Changes to an antibody Fv against succinate dehydrogenase assembly factor 2

The target was mitochondrial succinate dehydrogenase assembly factor 2 from Caenorhabditis briggsae. The site was a largely helical surface, with hydrophobic and acidic side chains flanked by basic loops. All structures and binding outcomes here were computed, not measured.

Target sequence: MTTLLGPITRRFLSATQIARSLTRAEVPGEQLDAKRARLLYQSKKRGILENDILLGNFAEENLKKMSEPELKAYDKLINGEHMEWDLFYYLSNKKTPPEDVEKCSVYQKVKKFVDEKRVPRS

Starting Fv: VH: EVQLVQSGAEVKKPGSSVKVSCKASGYTFSDDSASWVRQAPGQGLEWMGEISTFFDMIYYAQKFQGRVTITADESTSTAYMELSSLRSEDTAVYYCARRLFPELGFQYWGQGTLVTVSS VL: NFMLTQPHSVSESPGKTVTISCTRSSGSIGDNYVQWYQQRPGSAPTTVIYRDDERPSGVPDRFSGSIDSSSNSASLTISGLKTEDEADYYCQSVDISAYGRVFGGGTKLTVL

Folding the sequences together gives this model.
Amino acid sequence: MTTLLGPITRRFLSATQIARSLTRAEVPGEQLDAKRARLLYQSKKRGILENDILLGNFAEENLKKMSEPELKAYDKLINGEHMEWDLFYYLSNKKTPPEDVEKCSVYQKVKKFVDEKRVPRS
Amino acid sequence: EVQLVQSGAEVKKPGSSVKVSCKASGYTFSDDSASWVRQAPGQGLEWMGEISTFFDMIYYAQKFQGRVTITADESTSTAYMELSSLRSEDTAVYYCARRLFPELGFQYWGQGTLVTVSS
Amino acid sequence: NFMLTQPHSVSESPGKTVTISCTRSSGSIGDNYVQWYQQRPGSAPTTVIYRDDERPSGVPDRFSGSIDSSSNSASLTISGLKTEDEADYYCQSVDISAYGRVFGGGTKLTVL
């Protein structure tokens, strides 16, 4: 990754952060209620204000109403190989999501929720 | 080299408004959020609000809702903060702070702009 | 919605260790990442800890951060104190319900 700012910006992404942003393994044997609790926690602790608010609020309102297949899709969406900024760009209409993300019904739920909650820049 | 340069100090009367600017140089304006943080003399840091140029989102601290307006001009890489209905307790140094990589906190801070509100 | 409370001042001798606390008034300290900033007199703040316990490049490893769920607090620990560490220190987190950022009240560290 190359930046205009200096040179040391790639060092801001620790090996742990890079590994986390590139891949996340599904938790083996995780019970459904534990998965909901984990995803709620993870939705609130994204590292950027925009995603903390948007995903945290989505999770608070929706996770207990979602089926197990929907929770698995949500898990993949927020804990997958995307950089945190890429998810932000998809939800903000600044970047077109990959076809598999765009066709994901859970992504469309998140997108609709975000669209309804946006405060227009003035 | 990244630099944030803020407009100069201002002396204002109660009831008036102030608009502080923060111009970024040394990078292409993208993936940027601009926060405004103030610090009254001898006091701590107080977050006022933030604008994200990517999301077209603006967040205002509840304390300042209705008195603060934050804007940005992406073509000049400049963010603005306007505070209205000034009171003596608004006397403070006003900082802009920008995040290029949000997980690292505020990476770049302007030099601060002293606003003095005196009757 | 919540406040972050820090001691007003702490002091310690060079070479020793100091810990600055940051207690969250409601909700869990673990719900959102905590950052720590250092501010020397007349200067803008700089980041010394982000994401609870990680250091930006250039920050000495004698600076460390931690979270304690039982006291609902974050801590900044500075070991091997140097006179150059004399500064004000602020914790900061996100308040999702208020759509904003919250700073602690600040702690003046004196190195004597």
């Amino acid at each position: 990754m190359t930046t205009l700012l200096g040179p040391i910006t790639r060092r801001f992404l620790s090996a742990t952060q890079i590994a986390r942003s590139l891949t996340r393994a599904e938790v083996p044997g995780e019970q459904l209620d534990a998965k909901r609790a984990r995803l709620l926690y993870q939705s609130k602790k994204r590292g950027i204000l925009e995603n903390d608010i948007l995903l945290g609020n989505f999770a608070e309102e929706n996770l207990k109403k979602m089926s197990e297949p929907e929770l698995k899709a949500y898990d993949k969406l927020i804990n997958g190989e995307h950089m945190e900024w890429d998810l932000f760009y998809y939800l903000s209409n600044k970047k077109t999501p990959p076809e598999d993300v765009e066709k994901c019904s859970v992504y469309q739920k998140v997108k609709k929720f975000v669209d309804e909650k946006r405060v227009p820049r003035s | 080299e990244v630099q944030l340069v803020q407009s100069g100090a201002e002396v204002k009367k109660p009831g008036s408004s102030v608009k502080v600017s923060c111009k970024a140089s040394g990078y292409t304006f993208s993936d940027d959020s601009a926060s405004w943080v103030r610090q009254a003399p001898g006091q701590g840091l107080e977050w006022m609000g933030e604008i994200s140029t990517f999301f077209d989102m603006i967040y205002y601290a509840q304390k300042f809702q209705g008195r603060v307006t934050i804007t940005a001009d992406e073509s000049t890489s400049t963010a603005y903060m306007e505070l209205s209905s000034l009171r003596s307790e608004d006397t403070a140094v006003y900082y802009c702070a920008r995040r290029l990589f949000p997980e690292l906190g505020f990476q770049y801070w302007g030099q601060g702009t002293l606003v003095t509100v005196s009757s | 919605n919540f406040m972050l409370t820090q001691p007003h001042s702490v002091s310690e001798s060079p070479g020793k260790t100091v810990t600055i606390s940051c207690t969250r008034s409601s909700g869990s300290i673990g719900d959102n990442y905590v950052q720590w900033y250092q501010q020397r007199p007349g200067s803008a703040p700089t980041t010394v800890i982000y994401r609870d316990d990680e250091r930006p490049s250039g920050v000495p490893d004698r600076f460390s951060g931690s979270i304690d769920s039982s006291s609902n607090s974050a801590s900044l620990t500075i070991s091997g104190l140097k006179t150059e560490d004399e500064a004000d220190y602020y914790c900061q987190s996100v308040d999702i319900s208020a759509y904003g950022r919250v700073f602690g009240g600040g702690t003046k560290l004196t190195v004597l």

Numbering is sequential along each chain, and binder residues are marked heavy or light. At the start, heavy F55 in CDR-H2 lay among target E50, L54, F88, L91 and S92, and made a backbone hydrogen bond to target R118. The light chain covered the stretch around target K45, L49 and I53. This design was the first running best.

1. The heavy R99Y, light V94I variant was predicted to bind about as well as the running best, which stayed. Heavy 99 in CDR-H3 lost its salt bridge to target E50, and light 94 in CDR-L3 left target L49. The Fv sat in a different pose, which may have offset those losses.

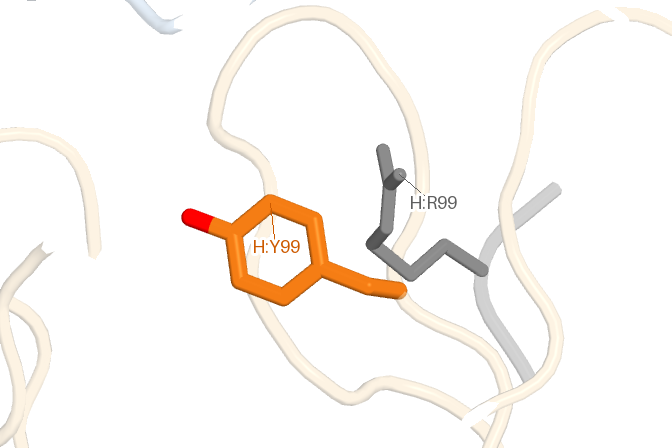
Heavy R99Y, with the old binder laid onto the new pose, the old side chain gray and the new orange; target residues, blue in close-ups, are too distant to appear. The close-ups each come from a single predicted structure, whose polar contacts are dashed; some don't hold up in repeat predictions, and the text doesn't count them.

2. For heavy F55L with light D52Y, the prediction was weakened binding, and neither was kept. In a new pose, the leucine held only target E50 and L54, while light 52 in CDR-L2 traded a salt bridge with target K45 for packing against target A19. Either loss could have mattered.

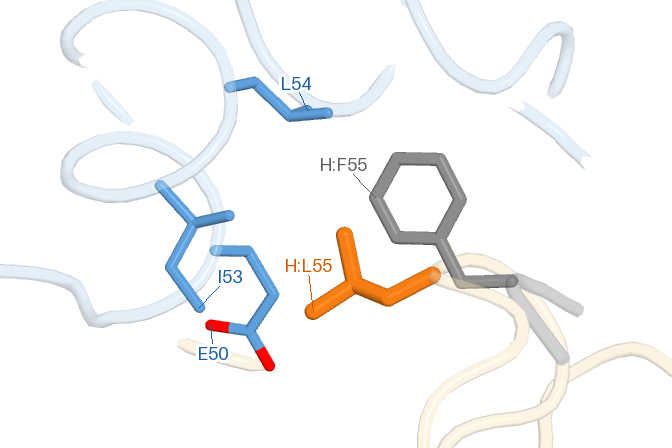
Heavy F55L with target E50, I53 and L54, the old binder overlaid on the new pose.

3. Versus the running best, heavy L104V with light V94Y was expected to bind about equally and was not retained. As the pose shifted, the valine reached target L49 and the tyrosine spanned target L49 and I53. Heavy S52 lost its hydrogen bond to target E50, perhaps cancelling the added burial.

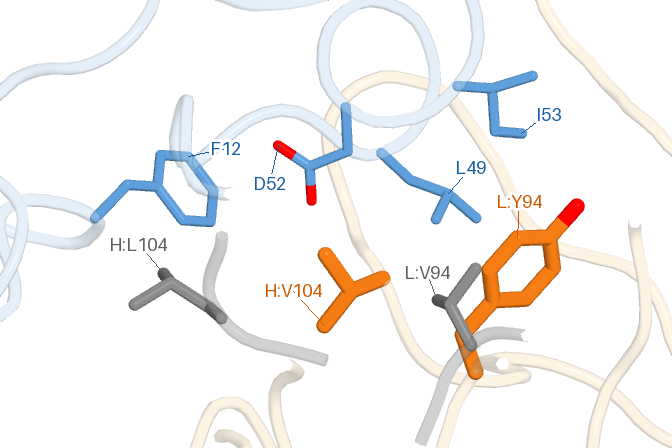
Light V94Y and heavy L104V with target F12, L49, D52 and I53.

4. Heavy F55V came with light S57M, and the computed verdict was neutral, leaving the running best in place. The valine kept only target E50 and L54, and light 57 lost a glancing contact with target R11. A different pose may have accommodated the smaller side chain at heavy 55.

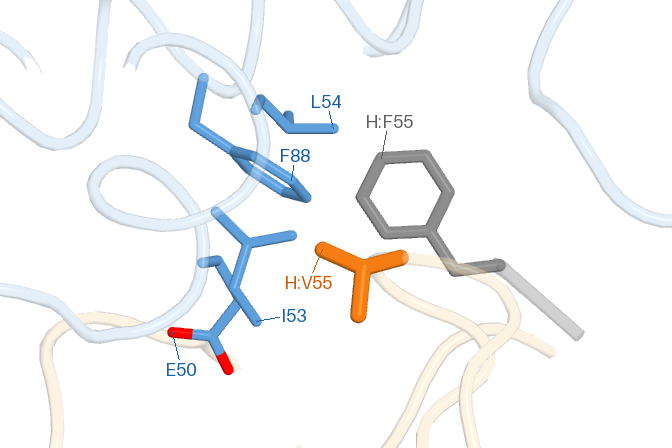
Heavy F55V with target E50, I53, L54 and F88, the old binder overlaid on the new pose.

5. Introducing heavy I51D and heavy R99W gave a predicted decline in binding, and both were dropped. The Fv docked differently, with heavy 51 in CDR-H2 no longer against target R121 despite its new complementary charge. The tryptophan only grazed target E50, where arginine had formed a salt bridge.

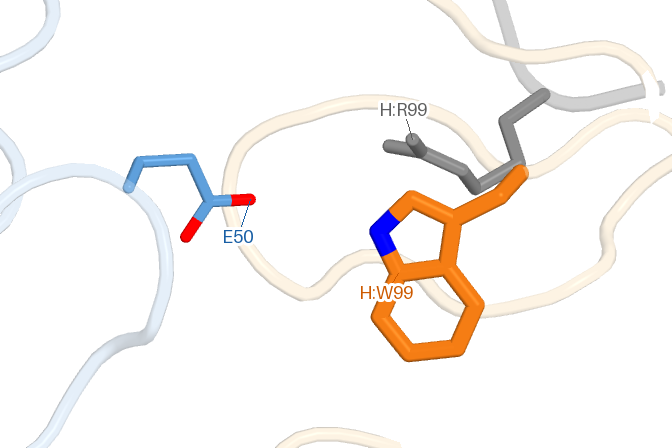
Heavy R99W with target E50, the old binder overlaid on the new pose.

6. The heavy F55L, heavy M57I variant, set against the running best, was modelled as roughly equivalent and was not kept. In another pose, both new side chains met target V119. The leucine retained target L54, while heavy 57 left target L54 and R118, so one hydrophobic arrangement apparently substituted for another.

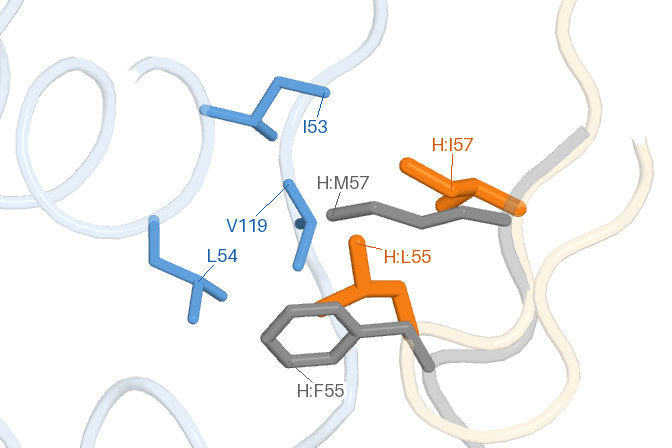
Heavy F55L and heavy M57I with target I53, L54 and V119, the old binder overlaid on the new pose.

7. The heavy F55Y, light V94I variant was predicted to be a far stronger binder and became the running best. With a shift in pose, tyrosine preserved the phenylalanine's contacts, reached target V114 and hydrogen bonded to target N51. The longer isoleucine touched target I53 as well as L49. A ring offering both packing and a polar partner plausibly suited this mixed pocket, though the step did not separate the two changes.

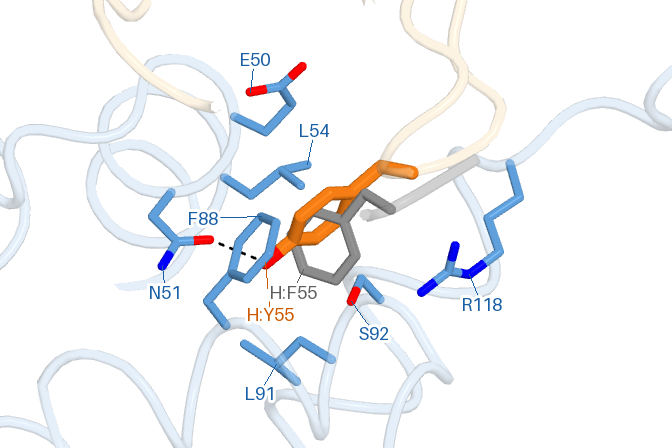
Heavy F55Y with target E50, N51, L54, F88, L91, S92 and R118.

8. For heavy F101T with light N32W, the prediction was greatly weakened binding, and both were discarded. Heavy 101 in CDR-H3, previously without a steady partner, met target T2, R10 and R11, and the CDR-L1 tryptophan firmed up a marginal contact with target K44. However, the pose shifted, parting heavy M57 from target V114 and light I96 from target D52, which may have outweighed those gains.

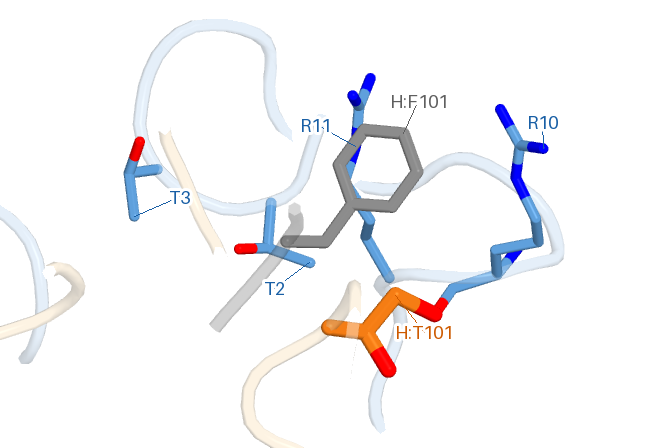
Heavy F101T with target T2, T3, R10 and R11.

9. Versus the running best, light I94F with light S97Q was expected to be weaker and was dropped. The phenylalanine kept target L49 but lost I53, and the glutamine merely brushed target N57 and E60. In the shifted pose, heavy Y55 lost target N51 and L54, suggesting that changes in CDR-L3 could disturb the other chain's fit.

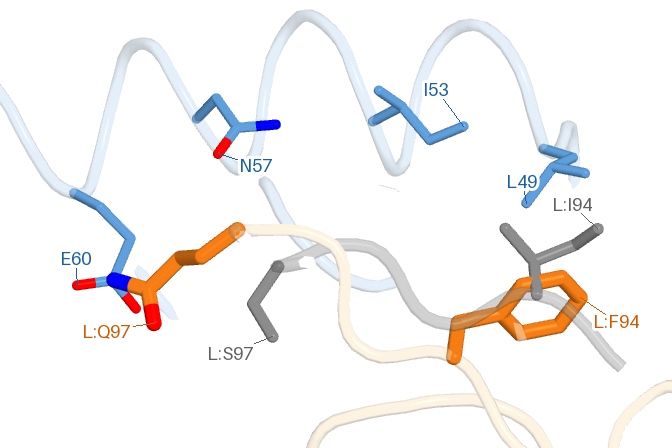
Light I94F and light S97Q with target L49, I53, N57 and E60.

10. Heavy F106K came with light Y33F, and the computed verdict was a gain, so both were carried forward. Light 33 in CDR-L1 lay against target K45 and G47 with or without its hydroxyl, and heavy 106 had no steady target contact in either form. Heavy F54 gained packing against target S92 and K94, but the changed residues' own contacts did not explain the result.

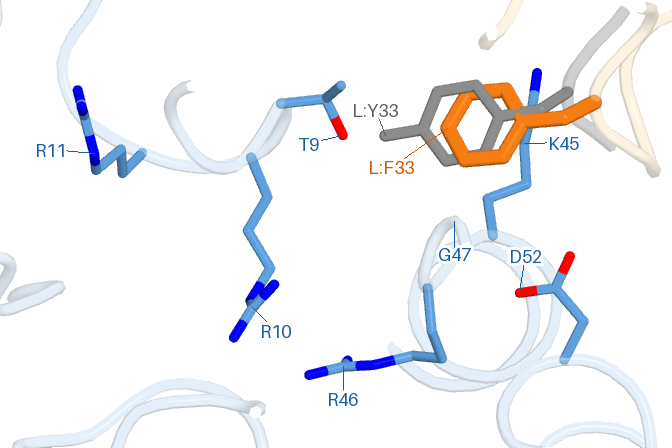
Light Y33F with nearby target residues, including K45, R46, G47 and D52.

11. Introducing light D53N and light Y99E gave no real shift in predicted binding, and the running best stood. Light 53 remained unengaged. The glutamate in CDR-L3 kept the tyrosine's contact with target I53 but lost N57, suggesting that this ring was dispensable.

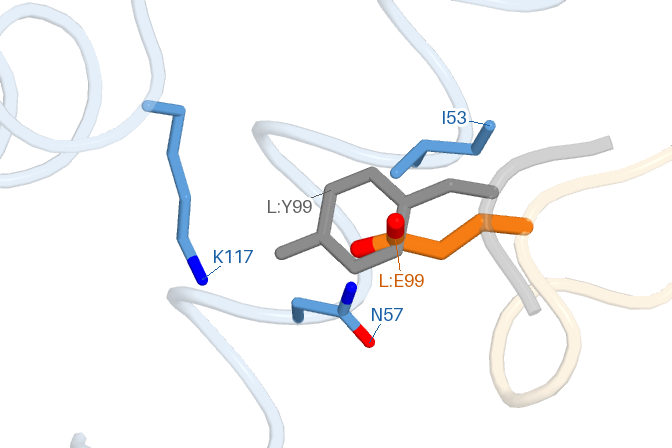
Light Y99E with target I53, N57 and K117.

12. The heavy L104P, light F33Y variant, set against the running best, was modelled as about equivalent and was not adopted. The proline kept target I48 and exchanged target W85 for F12. The restored tyrosine still covered target K45 and G47, so either ring seemed to fit there.

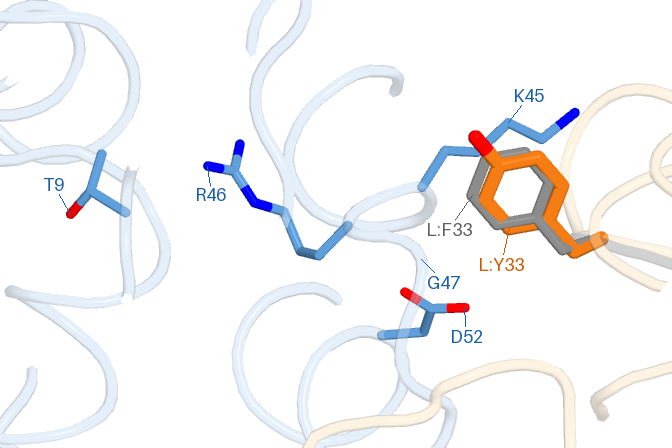
Light F33Y with target T9, K45, R46, G47 and D52.

13. The heavy Y55T, heavy P102L variant was predicted to bind more weakly than the running best and was dropped. Threonine retained target E50 and the backbone bond to target R118, but lost the remaining packing and the hydrogen bond to target N51. It was probably too short to fill the pocket in this pose, and the leucine's new contact with target W85 apparently did not compensate.

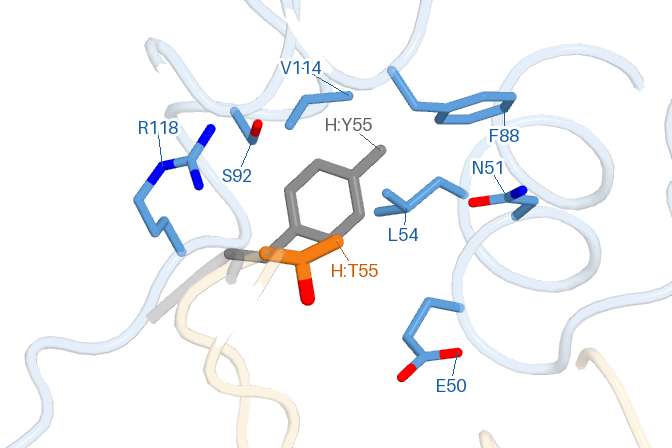
Heavy Y55T with target E50, N51, L54, F88, S92, V114 and R118.

14. For heavy E103D with light Y99E, the prediction was slightly improved binding, making this the running best. Heavy 103 had no steady target contact before or after, and light 99 again kept only target I53. Nearby, heavy F101 gained target I48 and heavy L104 gained target G47. Since light Y99E had been part of a neutral pair in step 11, the shorter acid may have helped CDR-H3 settle, though it was never tried alone.

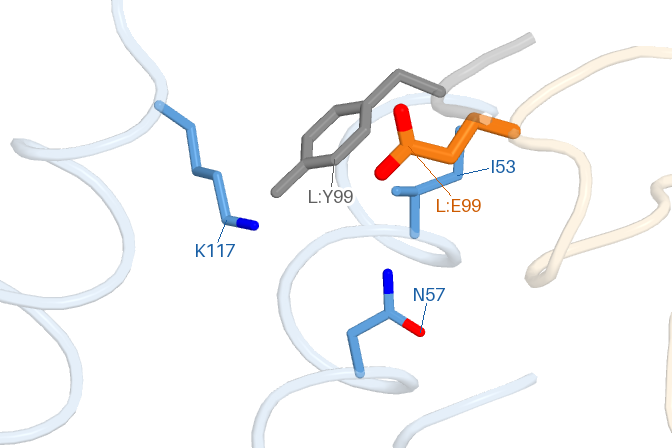
Light Y99E beside target I53, N57 and K117.

15. Versus the running best, heavy I58M with heavy R99W was expected to bind about equally and was not kept. Methionine loosened the contact with target V119, and tryptophan removed the salt bridge to target E50. Heavy S33 gained a hydrogen bond to that glutamate, possibly making up for the arginine.

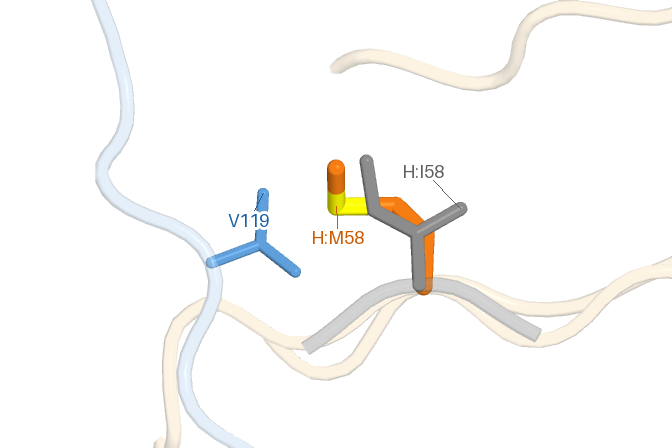
Heavy I58M with target V119.

16. Heavy T53W came with heavy F101V, and the computed verdict was neutral, so neither stayed. Heavy 53 in CDR-H2 kept its backbone hydrogen bond to target R121 and added packing against it, as tryptophan often does with arginine. The smaller valine gave up target I48 and W85, and the two effects may have balanced.

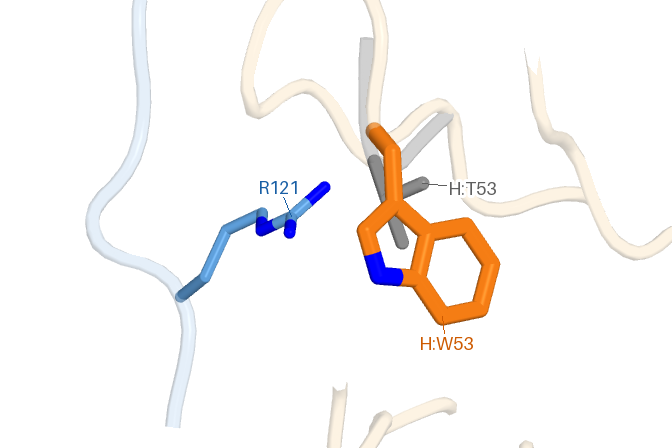
Heavy T53W with target R121.

17. Introducing heavy S33G and light D53E gave no clear shift in predicted binding, leaving the running best unchanged. Glycine lost a faint contact with target E50, while the longer acid at the previously unengaged light 53 formed a salt bridge with target R20. Any benefit may have been offset as heavy Y55 lost packing against target N51 and V114.

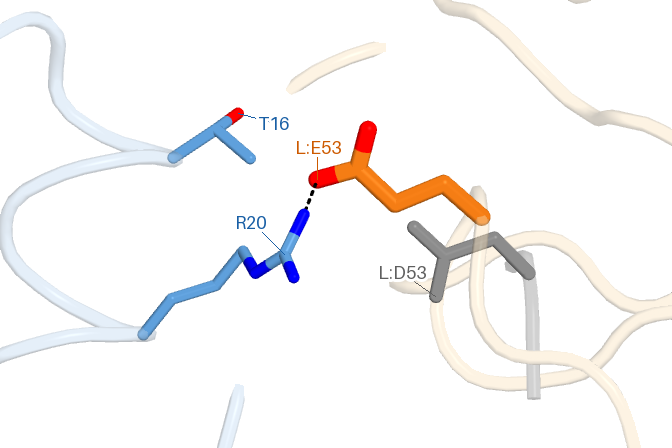
Light D53E with target T16 and R20.

18. The heavy S30E, light F33Q variant, set against the running best, was modelled as weaker and was discarded. Heavy 30 in CDR-H1 lost a marginal contact with target K94. The glutamine hydrogen bonded to target D52 and the backbone of target G47, but gave up packing against target K45 and R46. Those bonds may have been a poor substitute for a flat ring along this loop.

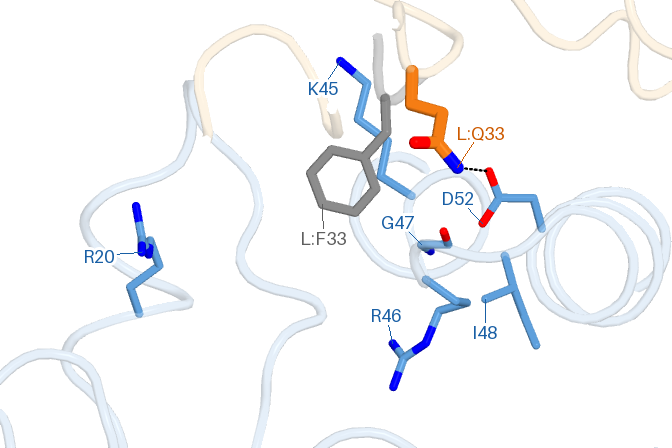
Light F33Q with target R20, K45, R46, G47, I48 and D52.

The overall best was the design from step 14, carrying heavy F55Y, E103D and F106K with light Y33F, V94I and Y99E. It was predicted to bind far better than the start, and its interface was modelled with confidence.

Final Fv: VH: EVQLVQSGAEVKKPGSSVKVSCKASGYTFSDDSASWVRQAPGQGLEWMGEISTFYDMIYYAQKFQGRVTITADESTSTAYMELSSLRSEDTAVYYCARRLFPDLGKQYWGQGTLVTVSS VL: NFMLTQPHSVSESPGKTVTISCTRSSGSIGDNFVQWYQQRPGSAPTTVIYRDDERPSGVPDRFSGSIDSSSNSASLTISGLKTEDEADYYCQSIDISAEGRVFGGGTKLTVL

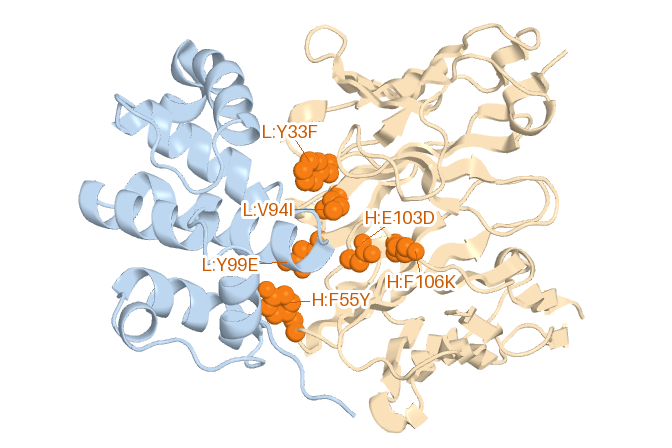
The final complex, with the target pale blue, the binder pale orange and side chains that differ from the start as orange spheres.

The predictions favored an interface built around CDR-H2. Tyrosine at heavy 55 packed among target L54, L91 and V114 while hydrogen bonding to target N51. Beside it, aromatic heavy F54 covered target F88 and Y89, heavy M57 added hydrophobic packing, and acidic heavy D56 paired with target R121, although heavy 54 and 56 were never varied. On the light chain, the favored designs had an aromatic ring at light 33 against target K45 to G47, and isoleucine at light 94 against target L49. The heavy R99 salt bridge and the ring at light 99 appeared replaceable.

Because the changes came in pairs, what to avoid remained an inference. The predictions disfavored variants with a short polar residue at heavy 55, glutamine at light 33 or aspartate at heavy 51, and strongly disfavored threonine at heavy 101 combined with tryptophan at light 32. They gave no reward for new contacts near the target's N-terminus when contacts in the main site were lost along the way.